# Fitting a minibinder to a Nudix hydrolase surface

The binder covers a patch where two loops, a short stretch of strand and part of a helix come together. One loop presents a proline beside a phenylalanine, the other is rich in small residues, and the helix mixes nonpolar side chains with basic ones. This surface belongs to the target, a Nudix hydrolase domain-containing protein from Burkholderiaceae.

Target sequence: MKWPSSFSGSKIALFWRREILAYRRDDKPTIPFPGLWDLPEGGREGDETPEECVFREVFEEFGICLSPDRIYWSKLYSATSPNGQPQCFFAGWLTDADVAAIRFGDEGQTWAFMDVDAYLRHPEAIKALQHRVAEFLESHAARLTE

Starting binder, 93 residues: MERGIPFTIAFPHIGLDELLRILRELAKSKDEGLRRLAEAEIRRIEEIKREIRERYGENAKGNAFAQINVYRDEKGRAGMVMILDVDEDVEER

The two are predicted to dock like this:
């Protein structure tokens, strides 16, 4: 995929078997989407590519050295603020070994592997992310049965 | 808008003209920060509409998934996030 020269950050839908890895945002009124289920993400640092950004964030959040061959899909989404930079969204699958290696960073967030259908229907998940995950699955649903 | 902050609202399928009407209501807020944020989003949507019309013709409308979260940061300043996924296949609804 050809990435823009500028981007604000990367986010990733990480699946394991039929589950998706999500975390619960801090329930602070001073941040957007407080207390809702979110997906692994991070802001761009330095000159990193969108892939380098998302792999760094996955390592920082979960201790996983994610192999590039875990990624099956990527898409560019518009900025979340006016005059902002676009966001890069990735989707891929973890192996059993990846999941066994998970270690949490010092972020203080509650995380879970959640059944994908439960995630897509969850009343306390960020709806835009449910929409993006559903978009991915419309073109990749066969991977849930592999 | 003069409702309590924070709030969030999602539009699973909304025409860009309808989204503009909603943003114009936010741009009437007594809070100057929220007015400026809403006005900037209006300009973004107007540019997207212009690009759609240039690509697909003057009668093309455009639809999107939109989710808006309005909040106050730790300094009491208004914040706004709008997640916007515009449909590439644009026909009037």
């Amino acid at each position: 995929m050809k990435w823009p020269s500028s981007f604000s950050g990367s986010k990733i839908a990480l699946f394991w078997r039929r589950e998706i890895l999500a975390y619960r945002r801090d329930d602070k009124p001073t941040i957007p989407f407080p207390g809702l289920w979110d997906l692994p993400e991070g802001g761009r640092e330095g000159d990193e590519t969108p892939e380098e950004c998302v792999f760094r964030e996955v390592f920082e959040e979960f201790g996983i050295c994610l192999s590039p061959d875990r990624i099956y899909w990527s898409k560019l989404y518009s900025a979340t603020s006016p005059n902002g930079q676009p966001q890069c969204f990735f989707a891929g699958w973890l192996t059993d070994a990846d999941v066994a290696a998970i270690r949490f960073g010092d972020e203080g967030q509650t995380w879970a592997f959640m059944d994908v259908d439960a995630y897509l229907r969850h009343p306390e998940a960020i709806k835009a992310l449910q929409h993006r995950v559903a978009e991915f699955l419309e073109s990749h649903a066969a991977r849930l049965t592999e | 808008m003069e409702r309590g902050i924070p709030f969030t609202i999602a539009f699973p399928h909304i025409g860009l003209d309808e989204l503009l009407r909603i943003l114009r209501e936010l741009a009437k807020s007594k809070d100057e920060g929220l007015r400026r944020l809403a006005e900037a989003e209006i300009r973004r949507i107007e540019e997207i509409k212009r690009e759609i019309r240039e690509r697909y013709g003057e009668n093309a409308k455009g639809n999107a998934f939109a989710q808006i979260n309005v909040y106050r940061d730790e300094k009491g300043r208004a914040g706004m996030v709008m997640i916007l996924d515009v449909d590439e296949d644009v026909e009037e609804r």

The target's loops span Pro29 to Pro34 and Ser78 to Pro82, the strand supplies Tyr77, and the helical patch runs from Lys127 to Arg132. All structures here are computed, and the effect of each substitution is inferred from prediction rather than measured.

Each variant is compared with its parent, the best design so far. Substitutions are always in the binder.

## Variant 1

What happens when Asp85, on the binder's third strand, changes to Leu?

Prediction: The variant is predicted to bind far worse and is dropped. Asp85 rests against target Tyr77 and forms a salt bridge with target Arg132. With leucine, the binder cannot be placed reliably on the target. Leucine is similar in shape but uncharged, so losing the salt bridge is a likely cause.

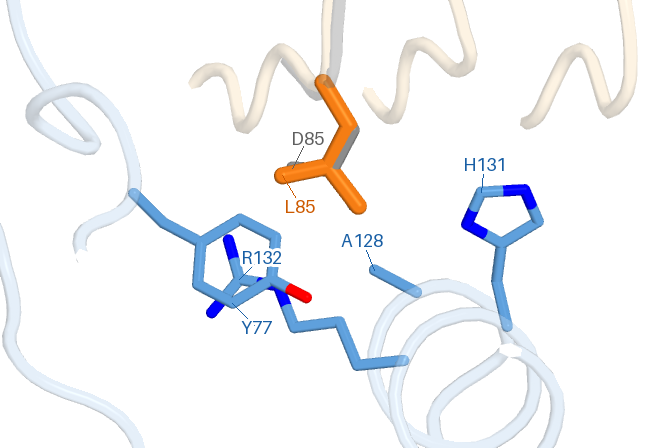
Asp85 (gray) to Leu (orange), laid onto the parent's pose, with target Tyr77, Ala128, His131 and Arg132 in blue. Here and below, any dashes link polar atoms that lie close in one sampled model; the discussion ignores those that don't recur across predictions.

## Variant 2

Glu74 to Arg reverses a charge in a binder loop. How does the design respond?

Prediction: It is expected to bind worse, so Glu74 stays. Either side chain lies against target Thr30, but elsewhere binder Glu41 leaves target Pro82, and binder Met82 loses its backbone hydrogen bond with target Thr80. Repulsion from the target's nearby Lys28 may shift the binder.

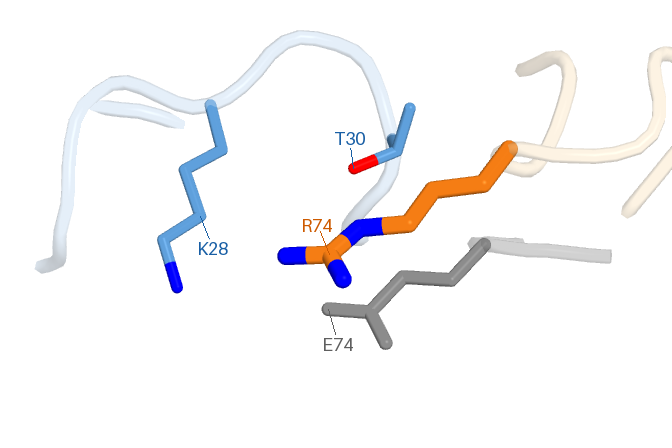
Glu74 to Arg, with target Lys28 and Thr30.

## Variant 3

What does Gln67 to Glu, an amide exchanged for an acid on the second strand, do?

Prediction: Modelled binding is about the same, and the parent is retained. Like glutamine, glutamate touches target Phe33 and Lys127 and hydrogen bonds to the backbone of Lys127 and Ala128. It also reaches target Ile126, while binder Thr8 meets Phe33, but these additions bring no clear advantage in this parent.

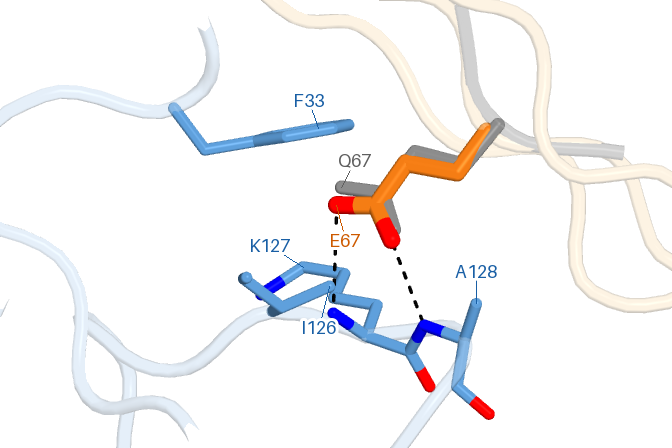
Gln67 to Glu, with target Phe33, Ile126, Lys127 and Ala128.

## Variant 4

Glu41 to Asp shortens a side chain on the second helix. What follows?

Prediction: This variant is predicted to bind worse and is set aside. Glu41 leans on target Pro82, whereas aspartate only grazes target Thr80, and binder Ala40 loses Pro82 as well. Since the charge is unchanged, glutamate's extra methylene probably supplies the reach and nonpolar surface that the proline ring needs.

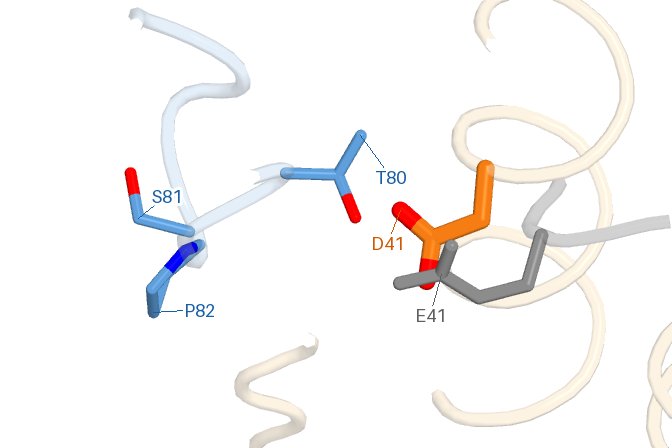
Glu41 to Asp, with target Thr80, Ser81 and Pro82.

## Variant 5

Valine generally suits strands. How does Asp85 to Val fare?

Prediction: Computed binding is far worse, and Asp85 remains. In place of aspartate's contacts with target Tyr77 and Arg132, there is no dependable arrangement of the complex. Leucine and valine differ in size and branching yet share this result, which points to the missing carboxylate.

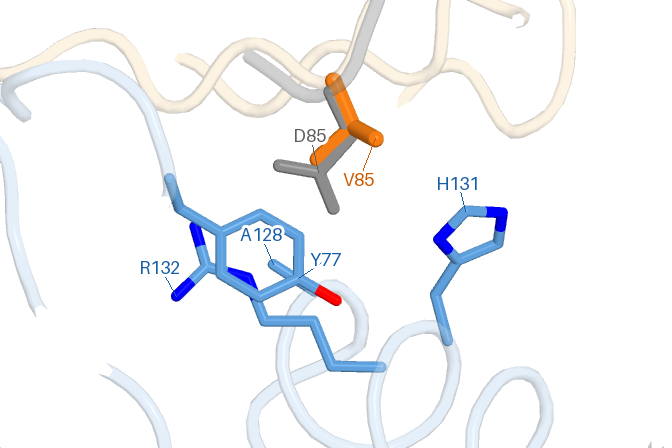
Asp85 to Val, laid onto the parent's pose, with target Tyr77, Ala128, His131 and Arg132.

## Variant 6

What is the effect of trimming Asn69 to Ala on the second strand?

Prediction: The design is predicted to bind better and becomes the parent. Asparagine sits against target Pro32 and Phe33 and hydrogen bonds to the Phe33 backbone. Alanine gives up that bond but still touches both residues. A methyl group may fit these nonpolar rings more easily than an amide, whose hydrogen bond need not repay the cost of shedding water.

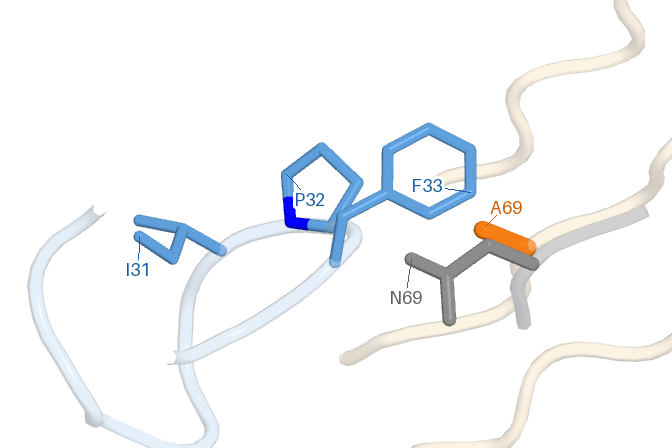
Asn69 to Ala, with target Ile31, Pro32 and Phe33.

## Variant 7

Val81 to Tyr puts an aromatic ring on the third strand. How does it compare?

Prediction: It is expected to bind worse, so valine is kept. Val81 nestles among target Pro32, Phe33 and Thr80, while tyrosine holds only Phe33. Binder Ala40 and Glu41 lose target Pro82, with Glu41 meeting Thr80 instead, and the backbone of binder Leu84 loses its hydrogen bond to target Ser78. The ring seems too large for the space between the target's loops.

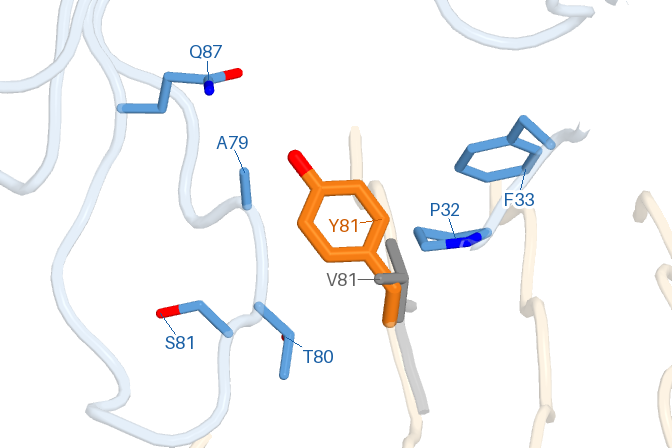
Val81 to Tyr, with target residues including Pro32, Phe33, Ala79 and Thr80.

## Variant 8

Does Glu74 to Asp, a shorter acid in the loop, make a difference?

Prediction: Predicted binding hardly changes, and the parent stands. Aspartate touches target Thr30 as glutamate does. Taken with the arginine result, this suggests that charge matters more here than exact length.

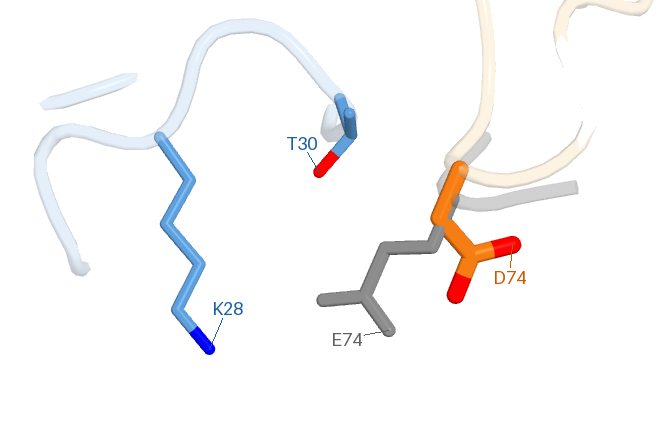
Glu74 to Asp, with target Lys28 and Thr30.

## Variant 9

Next door, at the end of the second strand, what comes of Asp73 to Gln?

Prediction: The variant is predicted to bind far worse and is discarded. Both residues merely brush target Thr30, although binder Val81 loses contact with target Thr80. The contacts do not explain so large an effect. Aspartate might support the adjoining binder loop or supply a useful negative charge.

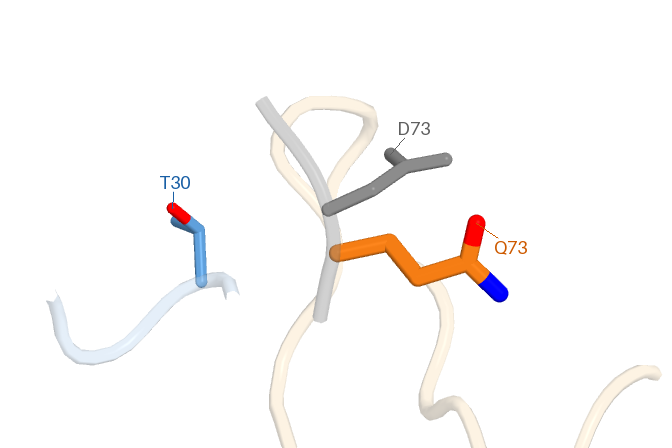
Asp73 to Gln, with target Thr30.

## Variant 10

Ala40 to Leu adds nonpolar bulk to the second helix. What is the result?

Prediction: Expected binding stays level, so Ala40 is retained. Leucine meets target Pro82 just as alanine does and finds no new partner. Elsewhere, a hydrogen bond that this parent makes between binder Asp85 and target His131 disappears. There appears to be room at position 40, but little reward for filling it.

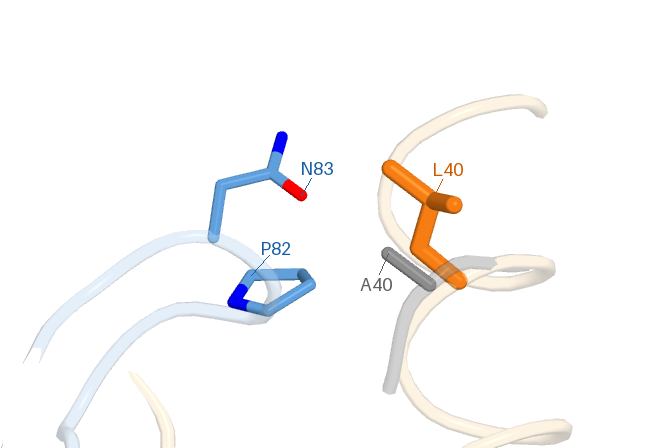
Ala40 to Leu, with target Pro82 and Asn83.

## Variant 11

Val81 to Thr swaps a methyl for a hydroxyl. How does the interface take it?

Prediction: Binding is predicted to be worse, and Val81 stays. Valine's close fit with target Pro32, Phe33 and Thr80 fades to glancing contact. Threonine has nearly the same shape, so polarity is the likely problem. Together with tyrosine, it suggests a site suited to a compact, nonpolar residue.

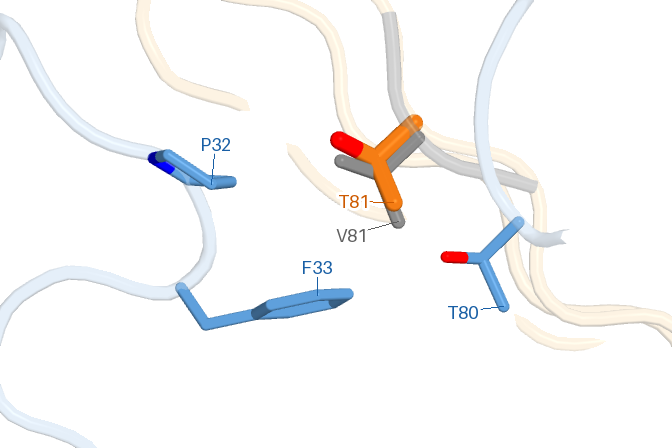
Val81 to Thr, with target Pro32, Phe33 and Thr80.

## Variant 12

How does Gln67 to Glu fare in the parent carrying Ala69?

Prediction: This time it is predicted to bind better, and Glu67 is carried forward. Glutamate keeps the contacts with target Phe33 and Lys127 and the hydrogen bonds to the backbone of Lys127 and Ala128. Its packing shifts from target Ala128 to Ile126, and binder Asp85 loses its hydrogen bond to target His131.

A carboxylate generally suits the exposed backbone NH groups at the start of a helix. Because the same substitution is neutral alongside Asn69, the benefit seems to depend on the smaller neighbour, though the contacts do not show how.

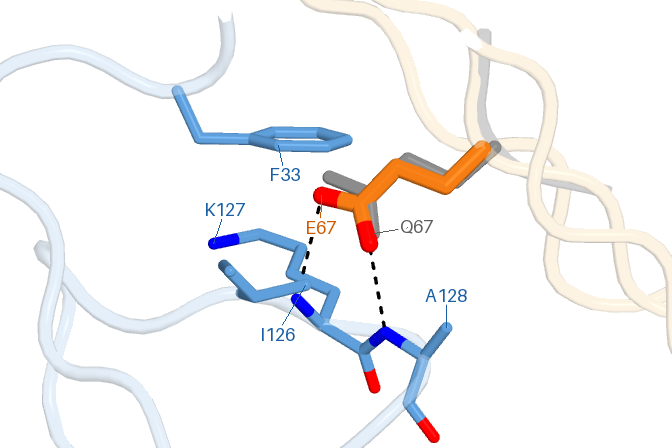
Gln67 to Glu, with target Phe33, Ile126, Lys127 and Ala128.

## Variant 13

On the third strand, what does Met82 to Leu change?

Prediction: The variant is expected to bind about as well as the parent and is not adopted. Both residues make a backbone-to-backbone hydrogen bond with target Thr80, an interaction that does not call for a particular side chain.

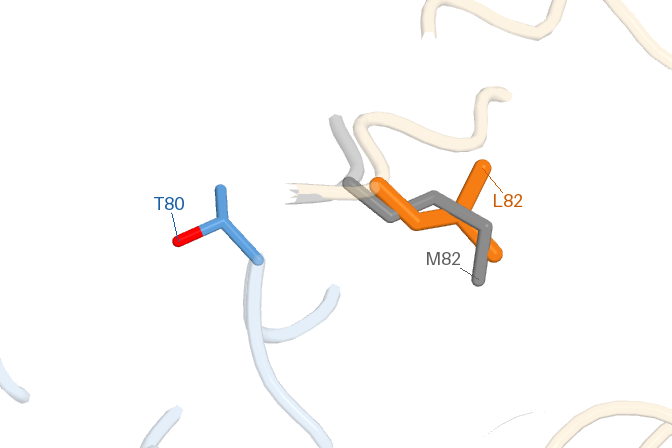
Met82 to Leu, with target Thr80.

## Variant 14

Arg72 to Ser removes a long, basic side chain from the second strand. What follows?

Prediction: Computed binding is essentially unchanged, and Arg72 remains. Arginine and serine alike only skim target Pro29 and Thr30, so this side chain probably contributes little to the interface.

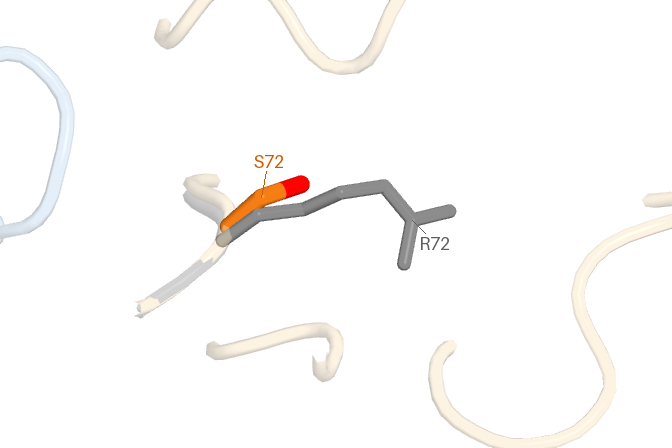
Arg72 to Ser, with no target residue close enough to be drawn.

## Variant 15

Ile83 to Met replaces a branched side chain on the third strand with an unbranched one. How does it fare?

Prediction: The variant is predicted to bind better and takes over as parent. Isoleucine touches target Phe33 and Ala128, and methionine keeps both while extending to Ile126 and Leu129. Binder Arg44 gains a hydrogen bond to target Ser78, and binder Asp85 now rests against target His131 and hydrogen bonds to it. The longer, flexible chain plausibly fills a nonpolar recess and helps its surroundings settle.

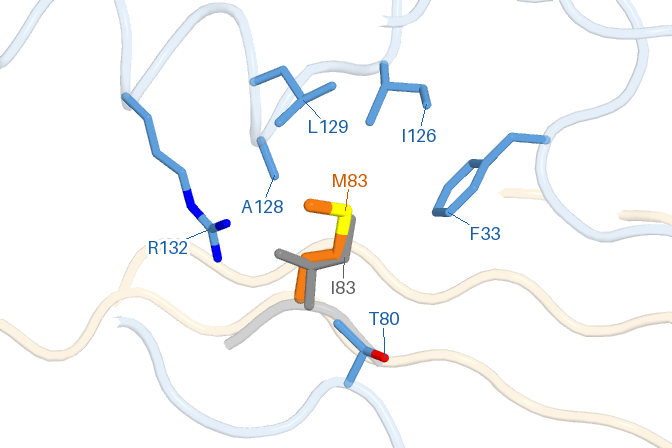
Ile83 to Met, with target residues including Phe33, Ile126, Ala128 and Leu129.

## Variant 16

What happens when Tyr71 to Phe removes a hydroxyl from the second strand?

Prediction: Modelled binding holds steady, and the parent keeps tyrosine. Either ring lies along target Thr30, Ile31 and Pro32, which suggests that the aromatic surface does the work and the hydroxyl is dispensable.

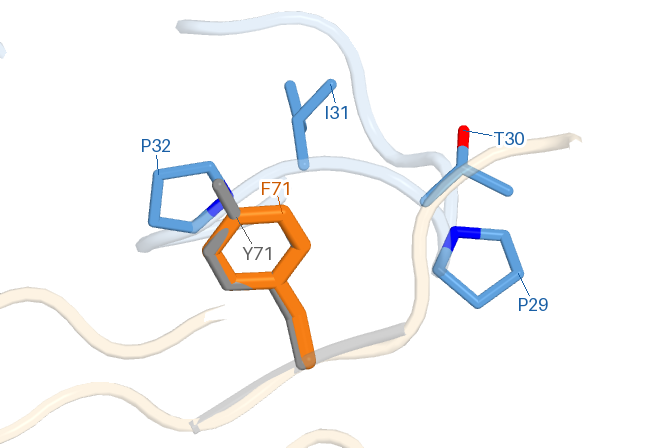
Tyr71 to Phe, with target Pro29, Thr30, Ile31 and Pro32.

## Variant 17

What about a larger ring, Tyr71 to Trp?

Prediction: It is predicted to bind much like the parent, so Tyr71 stays. Tryptophan covers the same target residues, Thr30, Ile31 and Pro32, and adds a hydrogen bond to the Thr30 backbone. However, binder Ala69 and Val81 both lose touch with Pro32. The gain and the losses may cancel.

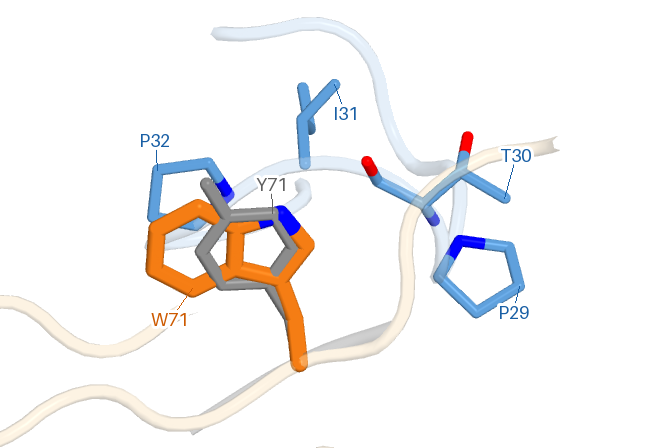
Tyr71 to Trp, with target Pro29, Thr30, Ile31 and Pro32.

## Variant 18

With Met83 now beside it, how does Met82 to Leu compare?

Prediction: Expected binding is again about the same, and Met82 is retained. The main-chain hydrogen bond with target Thr80 persists with either residue, consistent with a position that acts through its backbone.

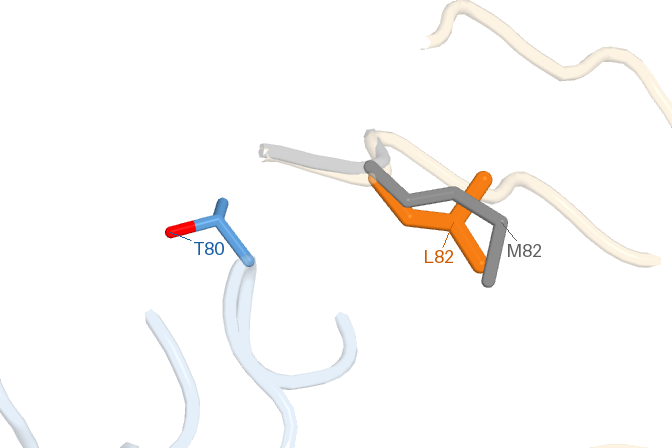
Met82 to Leu, with target Thr80.

## What this target wants from a binder

The best design is variant 15, which combines Asn69 to Ala, Gln67 to Glu and Ile83 to Met. It is predicted to bind far better than the starting design, and its interface is modelled with confidence.

Final sequence: MERGIPFTIAFPHIGLDELLRILRELAKSKDEGLRRLAEAEIRRIEEIKREIRERYGENAKGNAFAEIAVYRDEKGRAGMVMMLDVDEDVEER

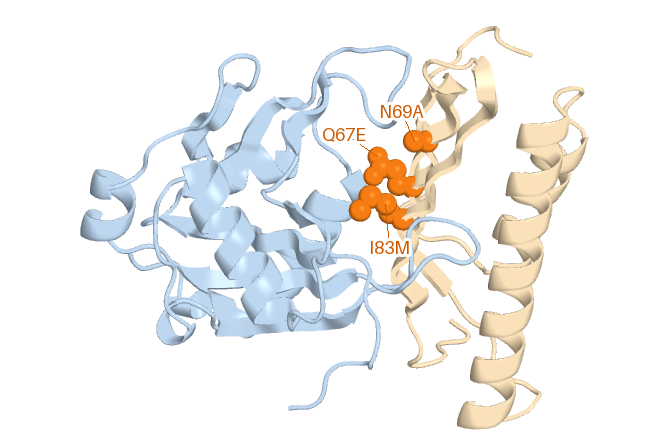
The whole final complex, with the target pale blue, the binder pale orange and the substituted side chains Glu67, Ala69 and Met83 as orange spheres.

At the centre, the predictions favor nonpolar side chains sized to the spaces around target Phe33: small at binder position 69, compact at 81, and long and flexible at 83, where methionine reaches target Ile126 and Leu129. At binder position 71, tyrosine, phenylalanine and tryptophan serve about equally.

Around that centre, they favor acids. Binder Asp85 pairs with target Arg132, and binder Glu67, when accompanied by Ala69, suits the start of the target's helix. In the binder, Glu41 is preferred for its apparent reach to target Pro82, either acid serves at 74, and Asp73 is worth keeping despite its scant contact. Hydrogen bonds from binder Arg44 and the backbone of Met82 and Leu84 hold the target's Ser78 to Thr80 segment.

The predictions argue against a nonpolar residue at binder position 85, a bulky or polar one at 81, a shorter acid at 41, a positive charge at 74 and glutamine at 73.